The target is a ricin B lectin domain-containing protein from Rhizoctonia solani.

Target sequence: MSIEQGKYFIKSLGSESLWVGVGPVPPVYPPYPSPLRGVVDQIRDPITVTPVGGDNYTLKIGRTAIGHDEEGIVRLVHYGDQDVKWAIDRGNGEGQFRIKIPNSDKYWTHSGEAFEPIRLEGANGEKTQLWKFESVN

Starting nanobody, numbered sequentially along the chain: EVQLVESGGGLVQAGGSLRLFCAASGFTVDFLMTAWLRQAPGKRREWVALILDDGTIKYADSVKDRFTISRDNAKNTVSLQMNSLKPEDTAIYFCARMDLRGDILWGQGTQVTVSS

The two are predicted to dock like this:
Amino acid sequence: MSIEQGKYFIKSLGSESLWVGVGPVPPVYPPYPSPLRGVVDQIRDPITVTPVGGDNYTLKIGRTAIGHDEEGIVRLVHYGDQDVKWAIDRGNGEGQFRIKIPNSDKYWTHSGEAFEPIRLEGANGEKTQLWKFESVN
Amino acid sequence: EVQLVESGGGLVQAGGSLRLFCAASGFTVDFLMTAWLRQAPGKRREWVALILDDGTIKYADSVKDRFTISRDNAKNTVSLQMNSLKPEDTAIYFCARMDLRGDILWGQGTQVTVSS
Repeated sequence: MSIEQGKYFIKSLGSESLWVGVGPVPPVYPPYPSPLRGVVDQIRDPITVTPVGGDNYTLKIGRTAIGHDEEGIVRLVHYGDQDVKWAIDRGNGEGQFRIKIPNSDKYWTHSGEAFEPIRLEGANGEKTQLWKFESVN
Repeated sequence: EVQLVESGGGLVQAGGSLRLFCAASGFTVDFLMTAWLRQAPGKRREWVALILDDGTIKYADSVKDRFTISRDNAKNTVSLQMNSLKPEDTAIYFCARMDLRGDILWGQGTQVTVSS
């Protein structure tokens, strides 16, 4: 089942109550490529999910694309390729998804500790790589 | 190098109060966020309260109306006033601060024990 275009809050299943967000944004120029983190629900960010063919999507916070760096941290992308694609496929249970670099074994992984960055890691079969998408109404 | 130090923990009877402090050592550094988190025995660390650099304050539902976070910029400290304490509030309390680069600094934690 594919994800319809829209805005979502994305919840980590590897933690008790952490969501995807960047937290406060540093007031610097040029813009800091803030990591995406597991944050508390009160500061979670709505994420615009746009299907772009097959199981591939673009993900944005506001108008800023979500991509990654060479060290495997999921980050906002202010410069360079603004069309970064993510593959989103089913996890093991209903409404559970995994997010990865297309055609790779590099999955969004969160440690379960508040404010830690989301990192790209190989498939581990753990809840640390499972996510739920809740529509923003 | 900036280091965070928590203080003010201790043993208190249910219904009592404690005030925790989080101080930064070294030169004064601006922070985007300060949060209090706690870890009860055998449980994962959970957030309790946060204050953003713009003054926005948020609390976990379990402590709302009992705990108050506040900041003293002159002393570069953040405190957590904990009233109407319950045995369920027993935990090691940590402060965490996000610096201007988005990095998180953690304190060592201070023990709070609430006896019935």

Every structure and binding effect described here was predicted by computation rather than measured.

## Round 1: L32R+D53Y

With L32R in CDR1 and D53Y in CDR2, predicted binding was far stronger, and the pair was kept. The binder's Leu32 had rested against the target's Pro24 and Pro26, in a proline-rich loop. Arg32 lay against Pro24 and Val25 and added hydrogen bonds to Ser34 and the backbone of Val22 and Gly23. The binder's Asp53 had made no lasting contact, whereas Tyr53 covered the target's Pro24, Val25 and Pro26.

Both changes make chemical sense, since arginine can reach exposed backbone carbonyls and aromatic rings stack well on prolines. This round alone could not divide the credit between them.

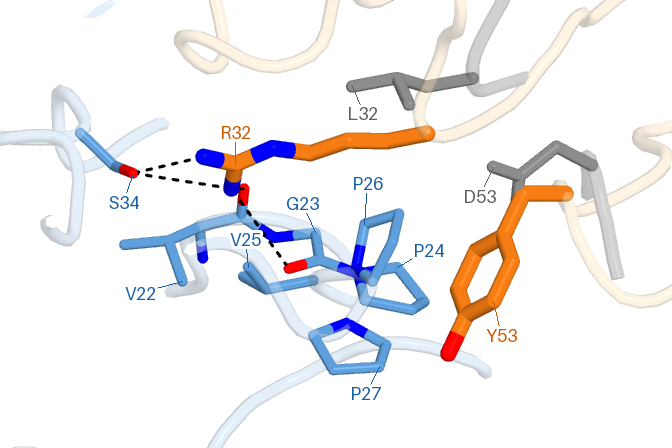
L32R+D53Y beside the target's Val22 to Pro27 and Ser34, with old side chains in gray, new ones in orange and target residues in blue. The close-ups each come from a single predicted structure, whose polar contacts are dashed; a bond that most other predictions lack is treated as absent in the text.

## Round 2: D30G+L52I

D30G in CDR1 and L52I in CDR2 together came out ahead in the prediction, giving a new best design so far. Binder position 30 had no stable contact with the target as either aspartate or glycine. Leu52 had touched the target's Pro24 and Ile43, while Ile52 touched only Pro24. Nearby, the binder's Met33 picked up Pro24, and Arg32 lost its hydrogen bond to Gly23. These small shifts do not explain the gain.

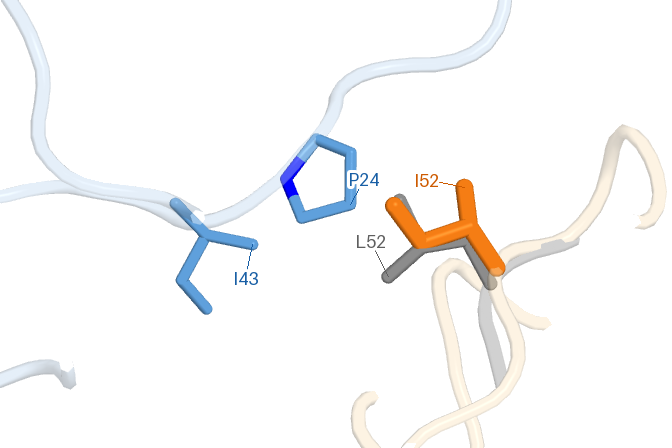
L52I with the target's Pro24 and Ile43.

## Round 3: I52Y

The CDR2 mutation I52Y ranked far worse than the best design so far, so Ile52 stayed. Tyr52 kept the contact with the target's Pro24 and also reached Ile43, but the binder lost ground elsewhere. Its Ala35 left the target's Phe115, its Lys58 left Gln42, and its Arg44 no longer bonded to the backbone of Gly14. The ring may be too bulky for this spot, nudging other parts of the nanobody off the surface.

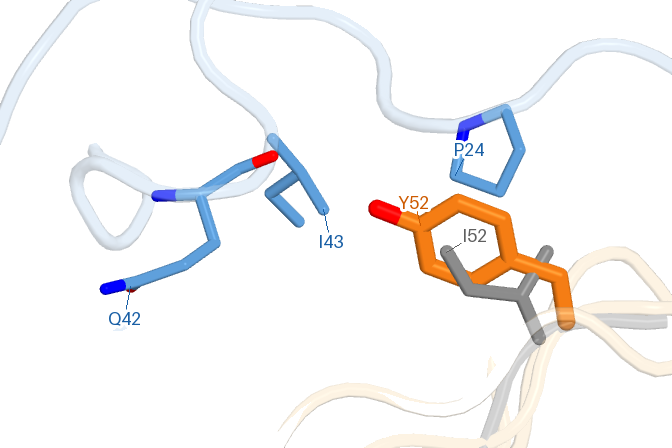
I52Y with the target's Pro24, Gln42 and Ile43.

## Round 4: I104Y

A variant carrying I104Y in CDR3 was predicted to bind much more weakly and was dropped. Isoleucine and tyrosine both sat against the target's Arg37 and Phe115, so the larger side chain found no new partner. Meanwhile, the binder's Met98 lost touch with the target's Val22, and Arg44 lost its bond to Gly14. A compact, branched side chain probably fits between Arg37 and Phe115 more comfortably than a long, flat one.

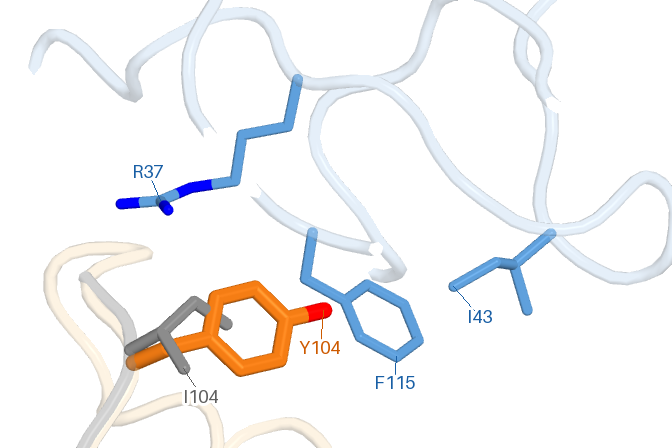
I104Y near the target's Arg37, Ile43 and Phe115.

## Round 5: R32L+Y53D

R32L+Y53D, which undid the first round, made predicted binding far weaker. The binder's Leu32 returned to the target's Pro24 and Pro26, but its hydrocarbon side chain could not replace the hydrogen bonds to Val22 and Ser34. Asp53 gave up the whole stretch from Pro24 to Pro27. A salt bridge appeared between the binder's Arg45 and the target's Glu113, evidently too little to compensate. Arg32 and Tyr53 were retained.

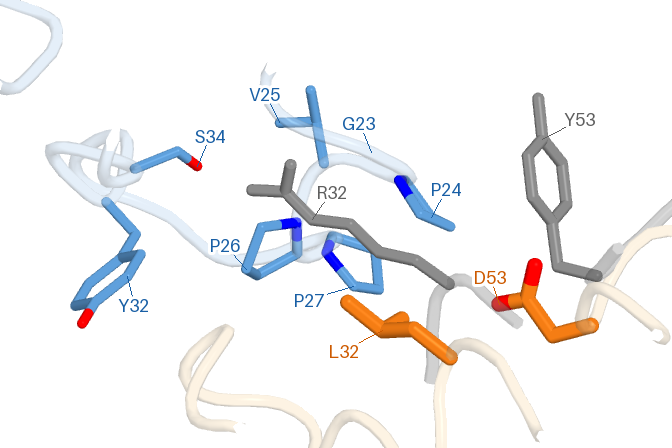
R32L+Y53D alongside the target's Gly23 to Pro27, Tyr32 and Ser34.

## Round 6: M33F

M33F in CDR1 ranked better and joined the best design so far. The binder's Met33 had touched the target's Pro24, Ile43 and Phe115, while Phe33 touched only the last two. The bond from the binder's Arg44 to Gly14 also disappeared, so that loss alone is a poor explanation for rounds 3 and 4.

No new contact accounts for the improvement. One possibility is that a rigid ring suits the hydrophobic surface of Ile43 and Phe115 better than flexible methionine does.

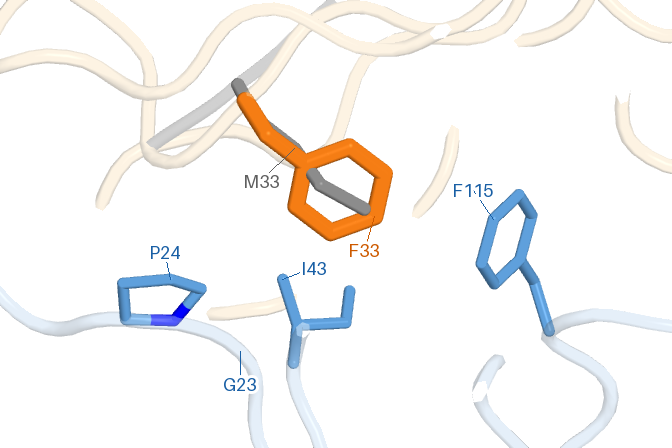
M33F among the target's Gly23, Pro24, Ile43 and Phe115.

## Round 7: R32N+F33I

The neighboring CDR1 mutations R32N+F33I came out far behind in the prediction and were discarded. Beforehand, the binder's Arg32 had engaged the target's Val22, Pro24 and Ser34, and Phe33 had met Ile43 and Phe115. The variant could not be placed reliably on the target, so its contacts are unknown. Asparagine lacks arginine's reach and isoleucine lacks phenylalanine's flat face, and either difference could have mattered.

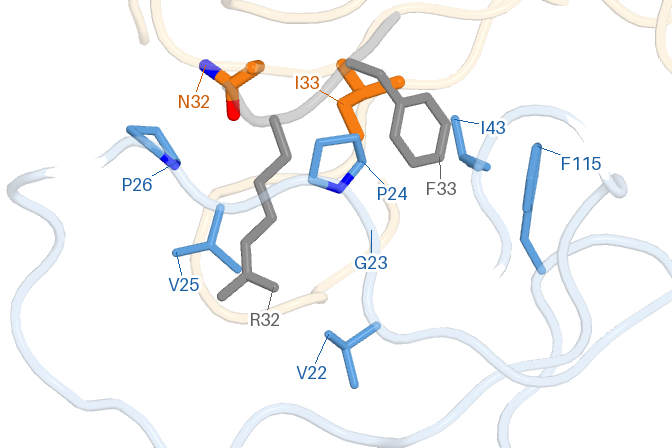
R32N+F33I laid onto the earlier design's pose, with the target's Val22 to Pro26, Ile43 and Phe115.

## Round 8: Y53R

Predicted binding was much weaker with Y53R in CDR2, and tyrosine stayed. The binder's Tyr53 had lain along the target's Pro24 to Pro27 and hydrogen-bonded to the backbone of Val25. Arg53 found no steady partner, and the binder's Leu50 also slipped off the target's Ile43. This single change showed that position 53 mattered in its own right, probably because the largely nonpolar loop offers little to a flexible, charged side chain here.

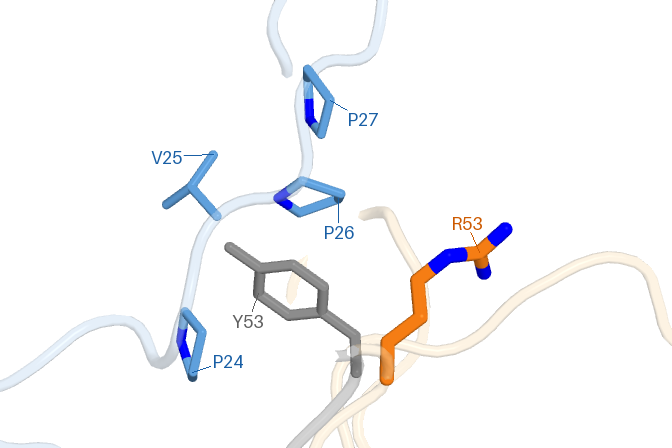
Y53R beside the target's Pro24, Val25, Pro26 and Pro27.

## Round 9: D103E+I104Y

In CDR3, D103E+I104Y ranked far worse and was not carried forward. The binder's Asp103 had formed a salt bridge with the target's Arg37, and the longer Glu103 paired with both Arg37 and Arg75. Tyr104, however, kept Phe115 but lost Arg37. The binder's Ala35 also parted from Phe115, and its Met98 from Val22 and Gly23.

Since I104Y had already done badly alone, it is the likelier cause. The extra salt bridge did not rescue the pair, and the effect of D103E by itself remained unknown.

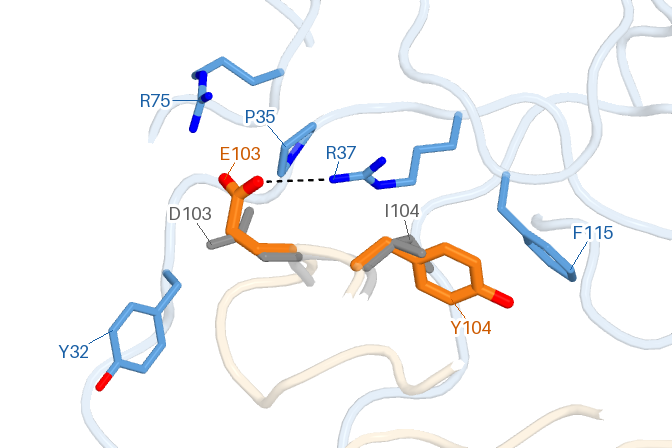
D103E+I104Y with the target's Tyr32, Pro35, Arg37, Arg75 and Phe115.

## Round 10: Y53L

The Y53L variant was predicted to bind far more weakly, leaving the best design so far unchanged. The binder's Leu53 held none of tyrosine's contacts with the target's Pro24 to Pro27, and Met98 drifted from the target's Gly23. Hydrophobicity alone was apparently not enough. Leucine is shorter and branched, and probably cannot span the prolines as a ring can.

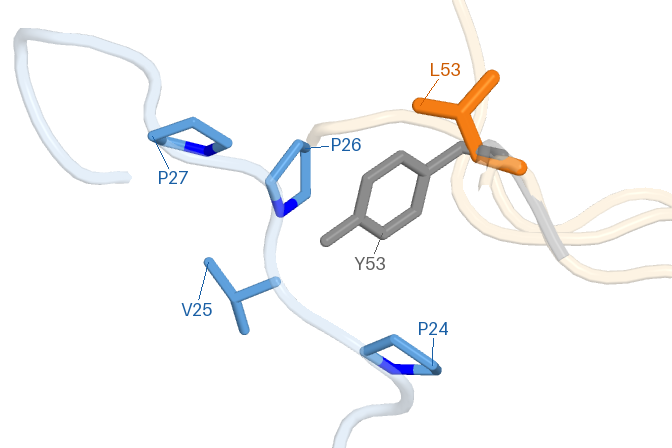
Y53L next to the target's Pro24 to Pro27.

## Round 11: F33Y+L100Y

Combining F33Y in CDR1 with L100Y in CDR3 put the design far behind in the prediction, and neither was kept. The binder's Tyr33 still met the target's Ile43 and Phe115 and added Pro24. Its neighbor Arg32 moved from Pro24 to Pro26 and lost its bond to Val22.

The binder's Leu100 had leaned on the target's Pro26 and Tyr29, with a backbone hydrogen bond to Tyr29. Tyr100 touched Pro26 and Val28 but let go of Tyr29. Both binder loops thus lost a hydrogen bond, and either mutation could have contributed.

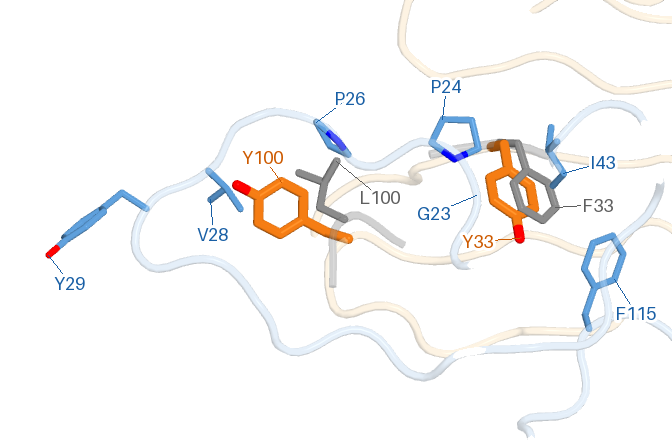
F33Y+L100Y with target residues including Pro24, Pro26, Val28, Tyr29, Ile43 and Phe115.

## Round 12: R32L+G102R

R32L in CDR1 plus G102R in CDR3 gave much weaker predicted binding and was set aside. The binder's Leu32 touched only the target's Pro26, without arginine's bonds to Val22 and Ser34. Arg102 preserved glycine's backbone hydrogen bond to the target's Arg37 and added contact with the target's Tyr32, to which the binder's Arg101 now bonded too. Yet Met98 and Leu100, also in CDR3, lost contacts with the proline-rich loop. Removing Arg32 could explain the result, as could crowding at position 102.

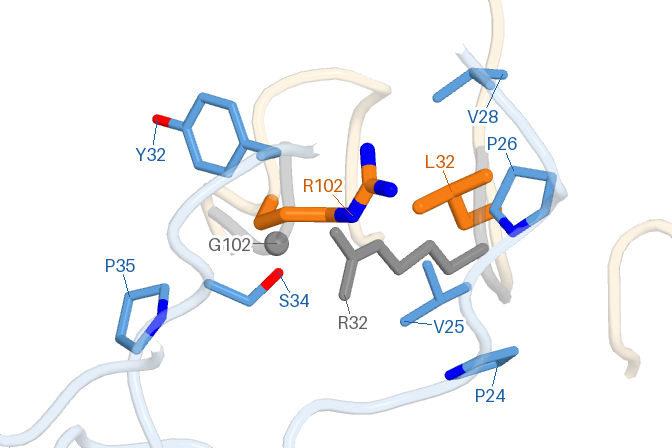
R32L+G102R with target residues including Pro24, Pro26, Tyr32 and Ser34.

## Round 13: F33Y

On its own, F33Y ranked worse, so the binder kept Phe33. As in round 11, Tyr33 added the target's Pro24 to Ile43 and Phe115, while the binder's Arg32 shifted to Pro26 and lost both Pro24 and its Val22 hydrogen bond. The binder's Leu50 also left Ile43. A single added hydroxyl seems to have unsettled the neighboring arginine. The setback was smaller than in round 11, suggesting that L100Y had carried a cost of its own there.

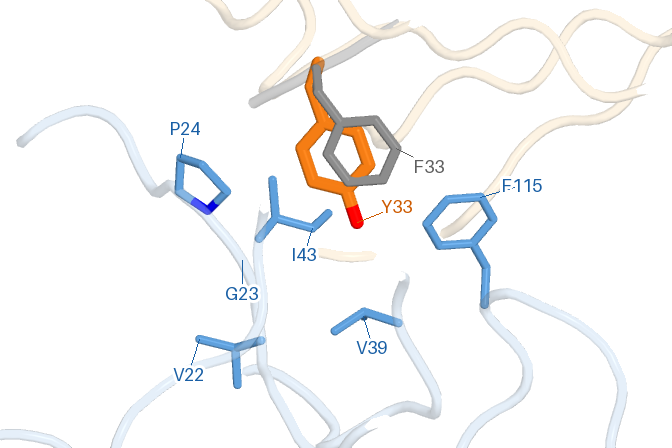
F33Y among the target's Val22 to Pro24, Val39, Ile43 and Phe115.

## Round 14: Y53F

Y53F left predicted binding about the same, and the best design so far retained Tyr53. The binder's Phe53 still covered the target's Pro24, Val25 and Pro26, though it lacked the Pro27 contact and the hydrogen bond to Val25. Set beside the results for aspartate, arginine and leucine, this suggests that the aromatic ring did most of the work and the hydroxyl added little.

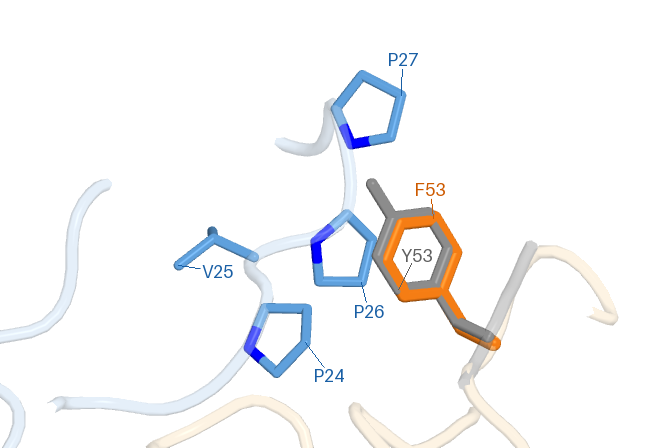
Y53F alongside the target's Pro24 to Pro27.

## Round 15: Y59F+G102Y

With Y59F in CDR2 and G102Y in CDR3, the nanobody was predicted to bind far more weakly, and both mutations were dropped. The binder's Tyr59 had only grazed the target's Gln42, and Phe59 made no persistent contact. Tyr102 kept the backbone bond to the target's Arg37, settled against its Tyr32, Ser34 and Pro35, and hydrogen-bonded to Ser34.

At the same time, the binder's Arg32 lost Val22, Pro24 and Ser34, touching Pro26 instead. The new ring may have taken space that the arginine needed, although a contribution from Y59F cannot be excluded.

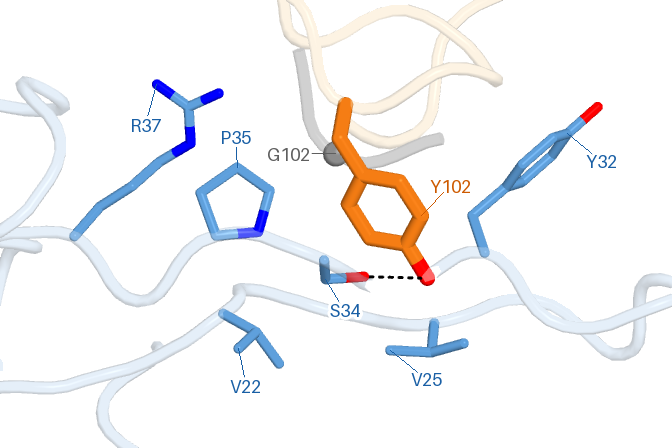
G102Y with the target's Val22, Val25, Tyr32, Ser34, Pro35 and Arg37.

## What the target wants

The best design overall came from round 6. It carried D30G+L32R+M33F+L52I+D53Y, ranked far better than the starting nanobody and had a confidently predicted interface.

Final sequence: EVQLVESGGGLVQAGGSLRLFCAASGFTVGFRFTAWLRQAPGKRREWVALIIYDGTIKYADSVKDRFTISRDNAKNTVSLQMNSLKPEDTAIYFCARMDLRGDILWGQGTQVTVSS

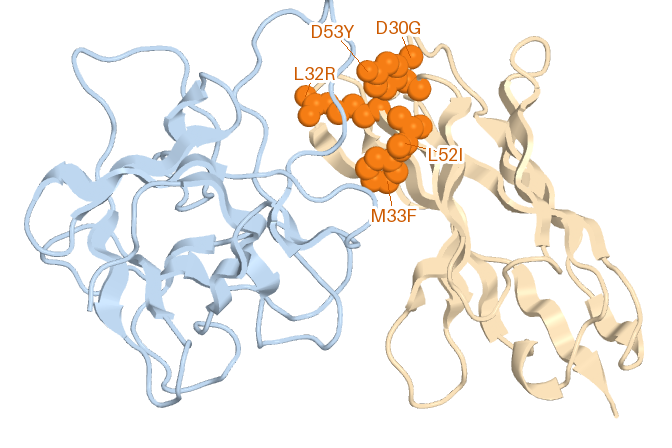
The whole final complex, with the target in pale blue, the binder in pale orange and side chains that differ from the start as orange spheres.

The predictions favor a binder that grips both the target's proline-rich loop and its hydrophobic surface around Ile43 and Phe115. On the loop, the clearest preference is an aromatic ring at binder position 53, either tyrosine or phenylalanine. Arginine at binder position 32 supplies hydrogen bonds to the target's Val22 and Ser34. It was never changed alone, but every variant that lost its Val22 bond fell behind.

On the hydrophobic surface, the predictions favor phenylalanine at binder position 33 and compact aliphatic side chains such as isoleucine at 52 and 104. The binder's Ala35, Leu37, Ala96 and Trp106 complete the surroundings of Phe115. In CDR3, Leu100 holds the target's Pro26 and Tyr29, while the backbone of Gly102 and the acidic Asp103 engage its Arg37, though these positions were only changed in paired mutations.

The predictions argue against aspartate, arginine or leucine at 53, against tyrosine at 33, 52 or 104, and, less certainly, against larger side chains at 100 and 102. Bigger residues often gained contacts of their own while other binder residues lost theirs, and those trades generally ranked worse.